Researcher: The binder covers a face of β-strands and an adjoining loop on an ACT domain-containing protein from Nitrososphaerota.

The target sequence is: MSRRRLLVRLSNSYEAVLKLLLFAKQGRISLRELHLKSDDDEISAEMVVEAPPEKVDWFVKKASGSPIVIECRSLE

The starting antibody Fv is: VH: EVQLQQSGPELVKPGASVKISCKASGYTDTFVFIHWVKQSHGKSLEWVGYTYPSWEHTGYNQKFKSKATLTLDNSSRTAYMELRSLTSEDSAVYYCVRSYPPLFFSPKDYWGQGTTLTVSS VL: DIKMTQSPSSMYASLGERVTITCKASQGIRNFLSWFQQKPGKSPKTLIYRATKLKDGVPSRFSGSGSGQDYSLTISSLEYEDMGIYYCLQTHELPATFGAGTKLELK

The two are predicted to dock like this:
């Protein structure tokens, strides 16, 4: 179990936000905080999650491979 | 409009340390990176690292990890870069850059005016 | 580290000429590339972000293209105020890395 900070850039749409949350649900990621801000035609998300490192790595790879997620990056 | 105001030019001797400041005004959002960029000889640009005010997190280009210390004072909205054990190779113009979101350059990035550091004996 | 190879290192061009500057990355960077213009004594200014997107307030004669490892900045018709040094930057992986720059001078 580790607490990880993730920064995500999304398309500015409800679908992008819902997909991000769906990925977190699928990975059984405990979502502690989610802060969203719209910037131009994109959304920036700060996520604080708590999960085993391998599940967080899965989530980052899953999000990064999705066409409506522009970038997903972990800060340690 | 967002403005980044950097501290003035520095003339220092080899072996000394210097601390360059970068103060943000006109904007209070913590969803930004403050990057530092070194420009040598008026041409060559190198990314030094960043601070992320929202989480008080700092990341470095490994090349600069032993040379630079990046800090942040959220109360004054001021980022700092300290350079230590100065040599003539550290003579450059140093910029701070605000960008959205982390590590992406966006239409709202802003560059400070630059701080000229001259290291001479 | 991703190496950015920018070409040419310098060039002369006439007013109204079409100018193209290139950057090649040592690996794919998924369009996480920006183009900057720097005039003498001034801070760099962003022209293009995400490889192809024009920053607000930048003249439409500037355009970006490319994908994968190969990217270009084009000025469709060179104007006097376009003199300066142009840089690319990749932000796909840390450390973020710049091209060496292209000095653009008028004939």
């Amino acid at each position: 179990m580790s607490r990880r900070r993730l920064l995500v850039r999304l398309s500015n749409s409800y679908e992008a936000v819902l997909k991000l949350l769906l990925f977190a649900k699928q990975g059984r990621i405990s979502l502690r905080e989610l802060h969203l801000k719209s910037d131009d035609d994109e959304i920036s998300a700060e996520m604080v999650v708590e999960a085993p490192p391998e599940k967080v790595d899965w989530f980052v790879k899953k999000a990064s491979g999705s066409p409506i997620v522009i970038e997903c990056r972990s800060l340690e | 409009e967002v403005q980044l105001q950097q501290s003035g030019p520095e003339l220092v001797k080899p072996g000394a340390s210097v601390k360059i400041s970068c103060k943000a005004s006109g904007y209070t959002d913590t969803f930004v990176f403050i990057h530092w960029v070194k420009q040598s000889h008026g041409k060559s640009l190198e990314w030094v690292g960043y601070t992320y005010p929202s989480w008080e997190h700092t990341g470095y280009n490994q090349k600069f990890k032993s040379k630079a210390t990046l800090t942040l004072d959220n109360s004054s909205r001021t980022a700092y870069m300290e350079l230590r054990s100065l040599t003539s190779e550290d003579s450059a113009v140093y910029y701070c850059v605000r960008s959205y979101p982390p590590l992406f350059f966006s239409p709202k990035d802003y560059w400070g005016q630059g701080t000229t550091l001259t290291v001479s004996s | 580290d991703i190496k950015m190879t920018q070409s040419p290192s310098s060039m002369y061009a006439s007013l109204g000429e079409r100018v193209t500057i290139t950057c090649k990355a040592s690996q794919g960077i998924r369009n996480f590339l920006s183009w900057f213009q720097q005039k003498p004594g001034k801070s760099p200014k962003t022209l293009i972000y995400r490889a192809t997107k024009l920053k607000d307030g930048v003249p439409s004669r500037f355009s970006g293209s490319g994908s994968g490892q190969d990217y270009s900045l084009t000025i469709s018709s060179l104007e006097y105020e376009d003199m300066g040094i142009y840089y690319c930057l990749q932000t796909h992986e840390l450390p973020a890395t710049f091209g060496a720059g292209t000095k653009l001078e008028l004939k």

What does that surface offer?

Modeller: A hydrophobic patch around L7 and L75, bordered by basic R5, R9, K37 and R73 and acidic D39, D40, E42, E46 and E71. Numbering is sequential along each chain. Antibody residues carry HC or LC, for heavy or light chain, and unprefixed residues are the target's. All structures and binding outcomes here come from computation, and none from measurement.

Researcher: Each mutant is compared with the best design so far, the reference. What does HC Y52→R do? This CDR-H2 tyrosine lies against L7 and hydrogen-bonds to E46.

Modeller: It is predicted to be severely damaging, and no reliable binding pose emerges. Arginine could in principle pair with E46, but probably cannot replace a flat ring against L7.

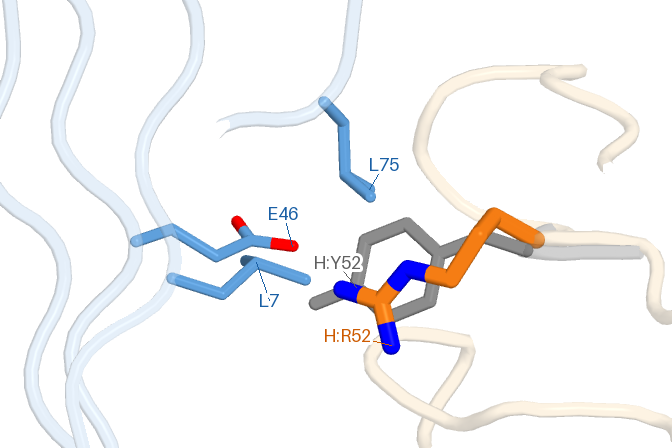
HC Y52→R overlaid on the reference pose near L7, E46 and L75, with the old side chain gray, the new one orange and target residues blue. In every panel, a dashed line is a polar contact in that particular model; the description keeps to bonds found in a majority of the models.

Researcher: And LC R50→M? The CDR-L2 arginine forms a salt bridge with E42 and touches I70, close to the like-charged R9.

Modeller: Heavy damage is predicted, again without a trustworthy pose. The bridge to E42 seems to outweigh any repulsion from R9.

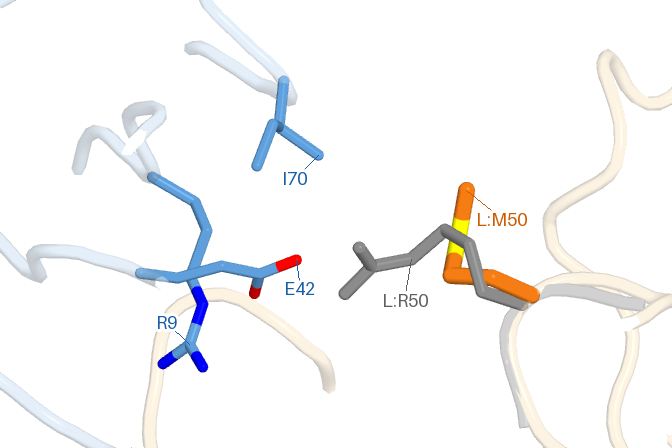
LC R50→M overlaid on the reference pose near R9, E42 and I70.

Researcher: HC F104, in CDR-H3, has no lasting target contact. What about HC F104→D?

Modeller: This is predicted to be advantageous and becomes the reference. The aspartate forms a salt bridge with R9, so the gain plausibly comes from giving an idle position a complementary charge.

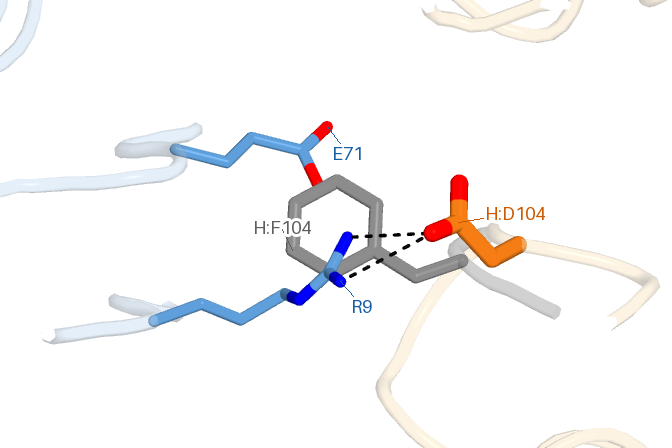
HC F104→D with R9 and E71.

Researcher: HC S54→G removes a CDR-H2 hydroxyl that hydrogen-bonds to E46. How does it fare?

Modeller: The prediction is that it is damaging. Glycine makes no stable contact, and HC Y100 also leaves D39. E46 appears to benefit from a hydrogen-bond donor here.

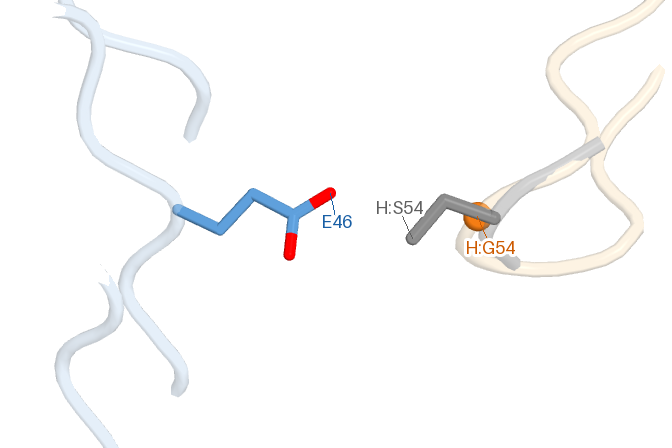
HC S54→G with E46.

Researcher: Take HC K108→H + LC E93→Q. The CDR-H3 lysine bridges to D39, while the CDR-L3 glutamate only grazes R73.

Modeller: The pair is predicted to be tolerated, with no real change, so the reference stays. Both new residues merely brush those partners. HC Y100 shifts from D39 to K37, and LC R30 loses a hydrogen bond to the S64 backbone. The lysine's bridge looks dispensable in this setting.

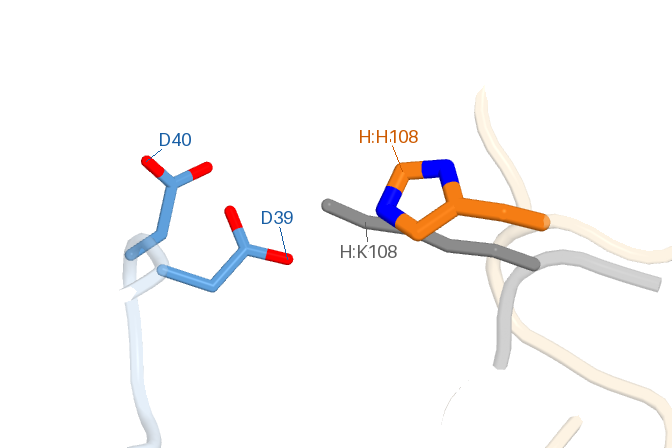
HC K108→H with D39 and D40.

Researcher: What of HC F31→M + HC Y100→R? The CDR-H1 phenylalanine covers K37, S44, A45 and E46, and the CDR-H3 tyrosine rests on D39.

Modeller: Together they are predicted to be advantageous, and both carry forward. Methionine keeps most of the ring's contacts. Arginine lies along R9, despite their shared charge, and bridges to D39 and E42. HC P101 gains a backbone hydrogen bond to R9, while HC D104 and HC K108 lose their bridges. A cation suits this acidic stretch, though the credit cannot be divided between the mutations.

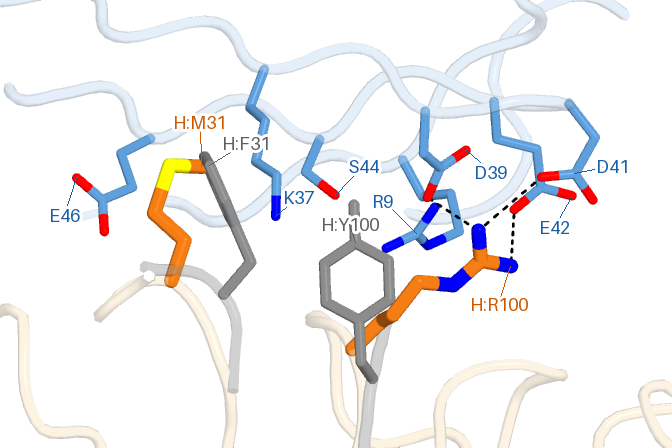
HC F31→M + HC Y100→R with R9, K37, D39, E42, S44 and E46.

Researcher: Then HC R100→P + HC D104→P? The arginine bridges to D39 and E42, and the aspartate now sits near the like-charged E71.

Modeller: That mutant is predicted to be damaging. HC P100 hardly reaches R9, and HC P104 has no persistent contact. Losing the salt bridges is a likely cost, and the added prolines may also distort the loop.

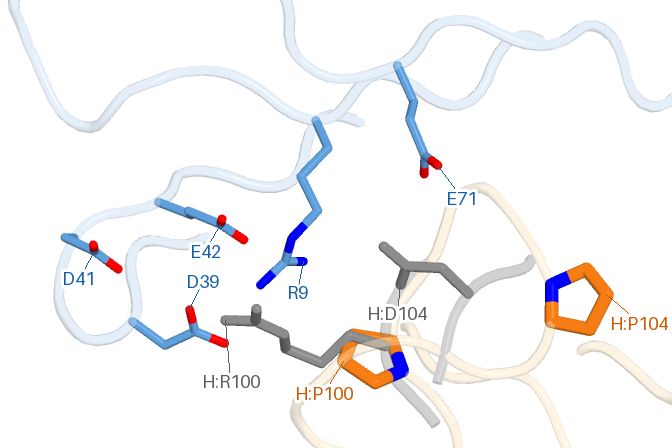
HC R100→P + HC D104→P with R9, D39, E42 and E71.

Researcher: How about HC P102→K + HC L103→F in CDR-H3? The proline nestles among L7, R9, E71 and R73, and the leucine leans on R73.

Modeller: A damaging effect is predicted. Phenylalanine stays on R73. Lysine bridges to E42, but sits close to the positive R9 and gives up L7, E71 and R73. The new bridge may not repay the lost packing.

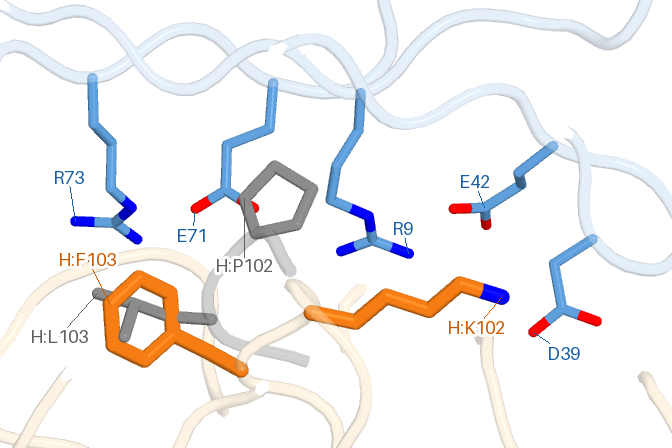
HC P102→K + HC L103→F near R9, E42, E71 and R73, with the earlier binder overlaid on the new pose.

Researcher: Neither residue in HC P53→A + HC S99→T, in CDR-H2 and CDR-H3 respectively, touches the target consistently. What happens?

Modeller: The combination is predicted to be advantageous and is the new reference. The replacements make no regular contact either. HC L103 gains a backbone hydrogen bond to E71, while HC W55 loses one to R5 and HC H57 leaves L75. The contacts don't clearly explain the gain; loop shape might.

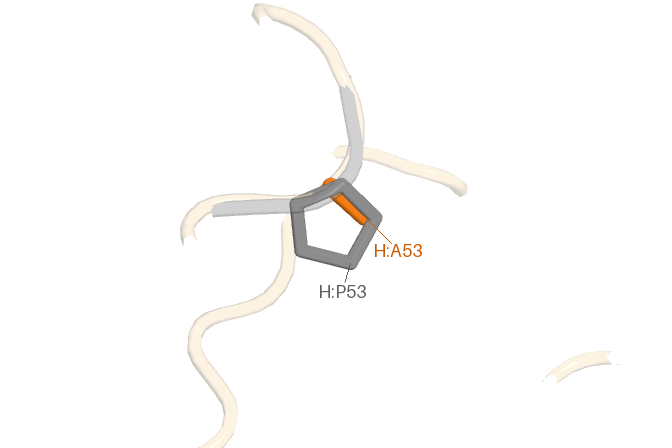
HC P53→A, with no target residue close enough to draw.

Researcher: Consider HC R100→S + HC D104→P. Here the arginine lies on R9 and bridges to D39, and the aspartate's backbone hydrogen-bonds to E71.

Modeller: Predicted binding suffers severe damage. Serine only skims R9 and D39, proline makes no dependable contact, and HC L103 loses its hydrogen bond to E71 and its packing on R73. Serine probably lacks the reach and charge, while proline has no backbone NH to donate.

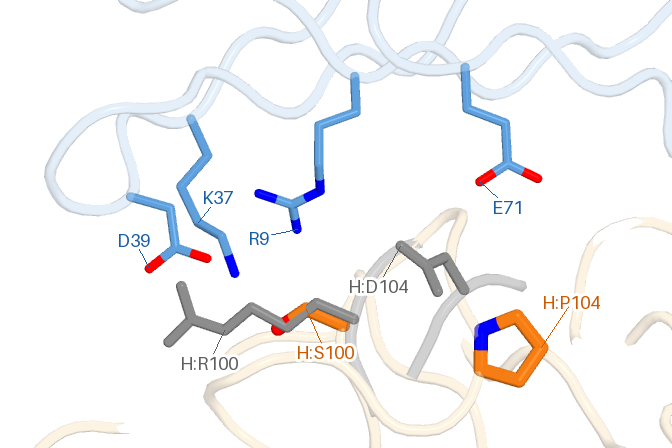
HC R100→S + HC D104→P with R9, K37, D39 and E71.

Researcher: And HC P102→L alone? The proline now contacts L7, V8, R9, E71 and R73.

Modeller: Leucine is predicted to be damaging. It keeps L7, R9 and E71, but the backbone hydrogen bonds from HC P101 to R9 and HC L103 to E71 disappear. Hydrophobicity seems insufficient, with proline's compact, rigid ring likely positioning its neighbours.

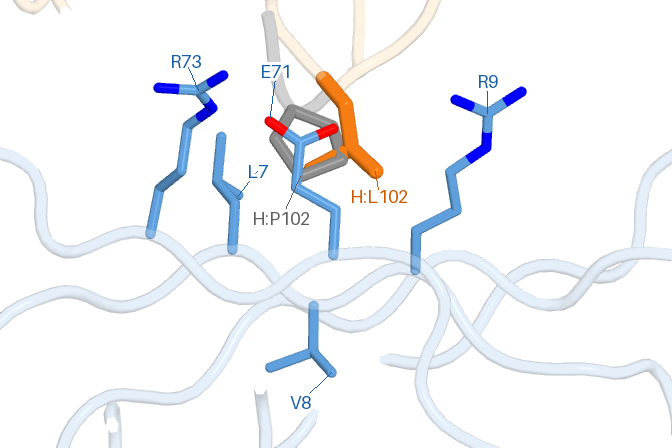
HC P102→L with L7, V8, R9, E71 and R73.

Researcher: What about HC Y52→F + LC E93→Q? The tyrosine packs against L7 and hydrogen-bonds to E46, and the glutamate just brushes R73.

Modeller: This is predicted to be highly damaging, leaving no credible pose. LC E93→Q was part of a tolerated pair earlier, so suspicion falls on the missing tyrosine hydroxyl. With the arginine result, that suggests both ring and hydroxyl matter.

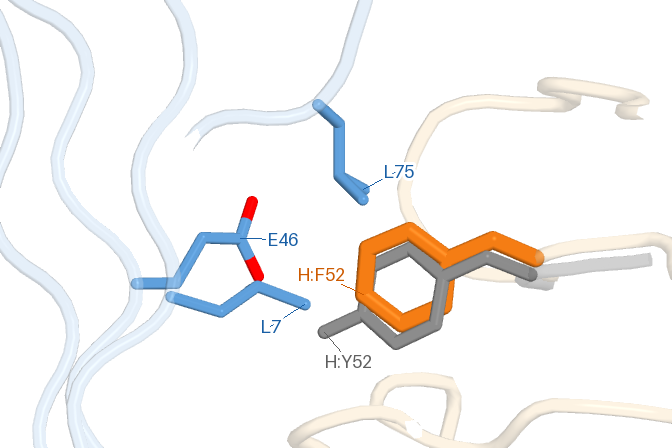
HC Y52→F with L7, E46 and L75.

Researcher: Take HC W55→Y + HC R100→Y. The CDR-H2 tryptophan spans R5, L6, L7, E46 and L75, and the arginine contacts R9 and bridges to D39.

Modeller: The predicted damage is large. HC Y55 retains only R5 and L75, while HC Y100 rests on K37 and D39 without a salt bridge. Tyrosine already occupied HC position 100 in earlier references, so the smaller ring at HC position 55 may well contribute, but neither mutation is isolated.

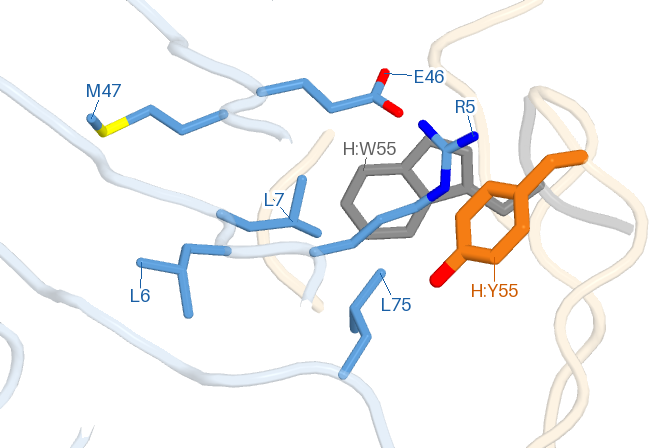
HC W55→Y + HC R100→Y with R5, L6, L7, E46 and L75.

Researcher: How does HC R100→V + LC F32→W compare? The arginine has those same contacts, and the CDR-L1 phenylalanine lies against E71.

Modeller: It is predicted to be strongly damaging. Tryptophan stays on E71 and adds a hydrogen bond, but valine scarcely meets R9, and HC P102 comes off L7 and V8. Losing the D39 bridge probably hurts, though the larger ring could also displace CDR-H3.

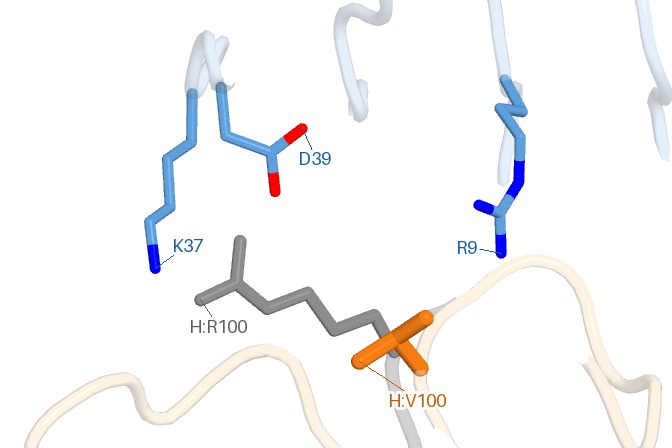
HC R100→V with R9, K37 and D39.

Researcher: What about HC P102→E, replacing the proline set among L7, V8, R9, E71 and R73?

Modeller: Severely damaging, the prediction says. Glutamate bridges to R9 but approaches the like-charged E42 and abandons the other packing. The neighbouring backbone hydrogen bonds go, as does the bridge from LC R50 to E42. As with lysine and leucine, the site seems to favor proline's shape.

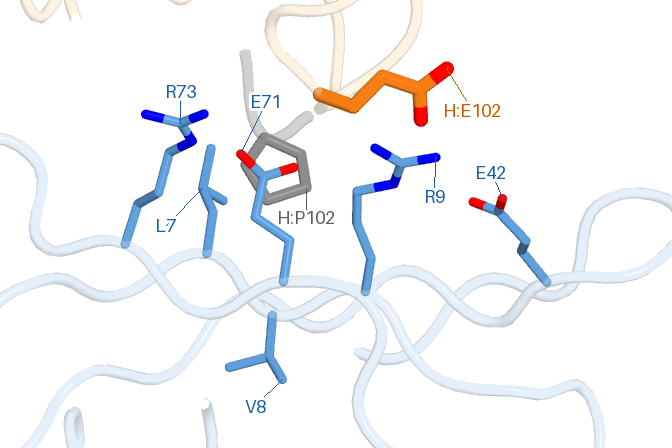
HC P102→E with L7, V8, R9, E42, E71 and R73.

Researcher: And HC Y50→S + LC F32→L? The CDR-H2 tyrosine lightly touches L75, and the phenylalanine rests on E71.

Modeller: These are predicted to be damaging together. Serine has no sustained contact, and leucine only grazes E71 and R73. Both remove an aromatic ring, so thinner packing is a plausible cause.

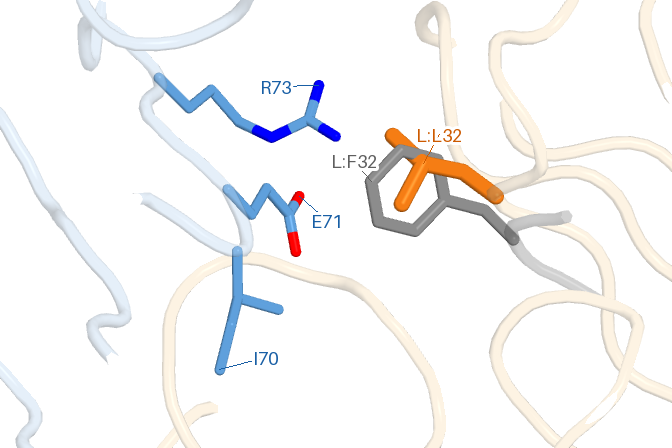
LC F32→L with I70, E71 and R73.

Researcher: HC S106, in CDR-H3, makes no stable target contact. What does HC S106→G do?

Modeller: It is predicted to be advantageous and joins the reference. Glycine makes no contact itself, but HC D104 trades its proximity to E71 for a bridge with R9, now near E42, and HC L103 loses its hydrogen bond to E71. Backbone freedom may let the loop settle better. The bridge alone is no guarantee, since it also appears in damaging mutants.

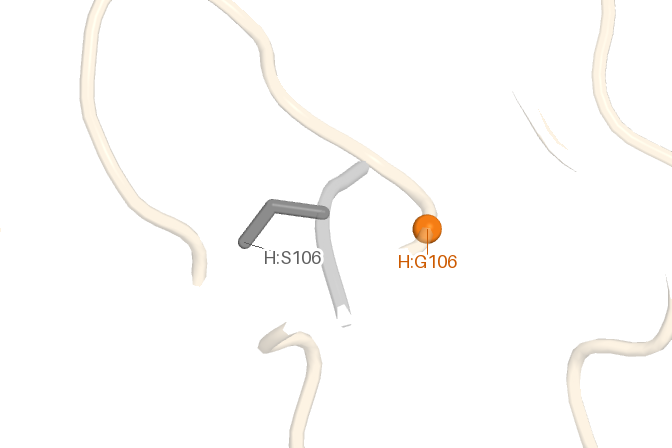
HC S106→G, with no target residue close enough to draw.

Researcher: What about HC R100→S + HC K108→R? The arginine lies on R9 and bridges to D39 and E42, while the lysine now bridges to D40.

Modeller: The mutant is predicted to be very damaging. HC R108 bridges to both D39 and D40, but serine barely reaches R9 and D39, and HC D104 loses R9. A nearby cation apparently cannot substitute for HC R100.

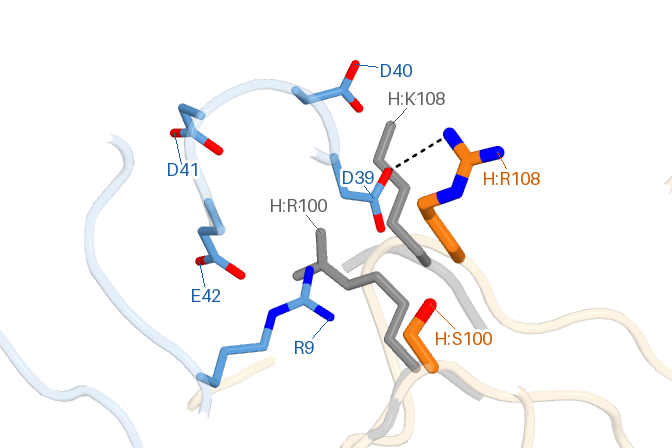
HC R100→S + HC K108→R with R9, D39, D40 and E42.

Researcher: Which design comes out best overall?

Modeller: The one carrying HC F31→M + HC P53→A + HC S99→T + HC Y100→R + HC F104→D + HC S106→G. It is predicted to bind far better than the start, with a confidently modelled interface.

Its sequence is: VH: EVQLQQSGPELVKPGASVKISCKASGYTDTMVFIHWVKQSHGKSLEWVGYTYASWEHTGYNQKFKSKATLTLDNSSRTAYMELRSLTSEDSAVYYCVRTRPPLDFGPKDYWGQGTTLTVSS VL: DIKMTQSPSSMYASLGERVTITCKASQGIRNFLSWFQQKPGKSPKTLIYRATKLKDGVPSRFSGSGSGQDYSLTISSLEYEDMGIYYCLQTHELPATFGAGTKLELK

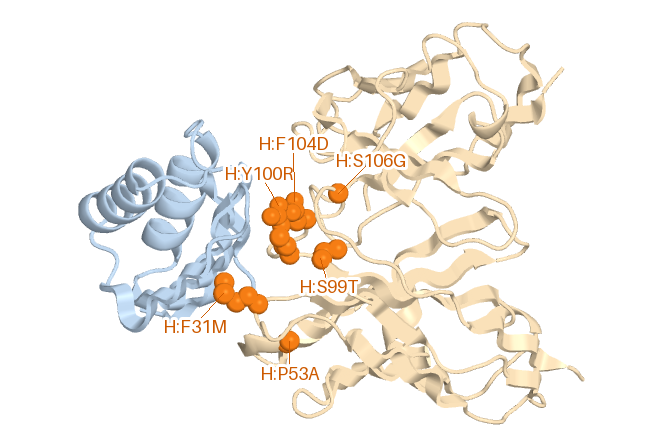
The final complex, with the target pale blue, the binder pale orange and side chains that differ from the start as orange spheres.

Researcher: So what does this target want from a binder?

Modeller: The predictions favor aromatic cover over L7 and L75, from HC Y52 and HC W55, with hydroxyls at HC Y52 and HC S54 donating to E46. They favor compact, rigid HC P102 against L7, V8, E71 and R73, and a ring such as LC F32 beside E71.

Around that core, they favor long cations: HC R100 for D39 and E42, and LC R50 for E42. Every mutant that replaces HC R100 fares worse, though each carries another mutation too. R9 can be met by an acid at HC position 104, and glycine at HC position 106 seems to help indirectly.

They disfavor removing the donors to E46, shrinking the aromatic cover, neutralizing those arginines, or trading HC P102 for a longer side chain, even one that gains a salt bridge.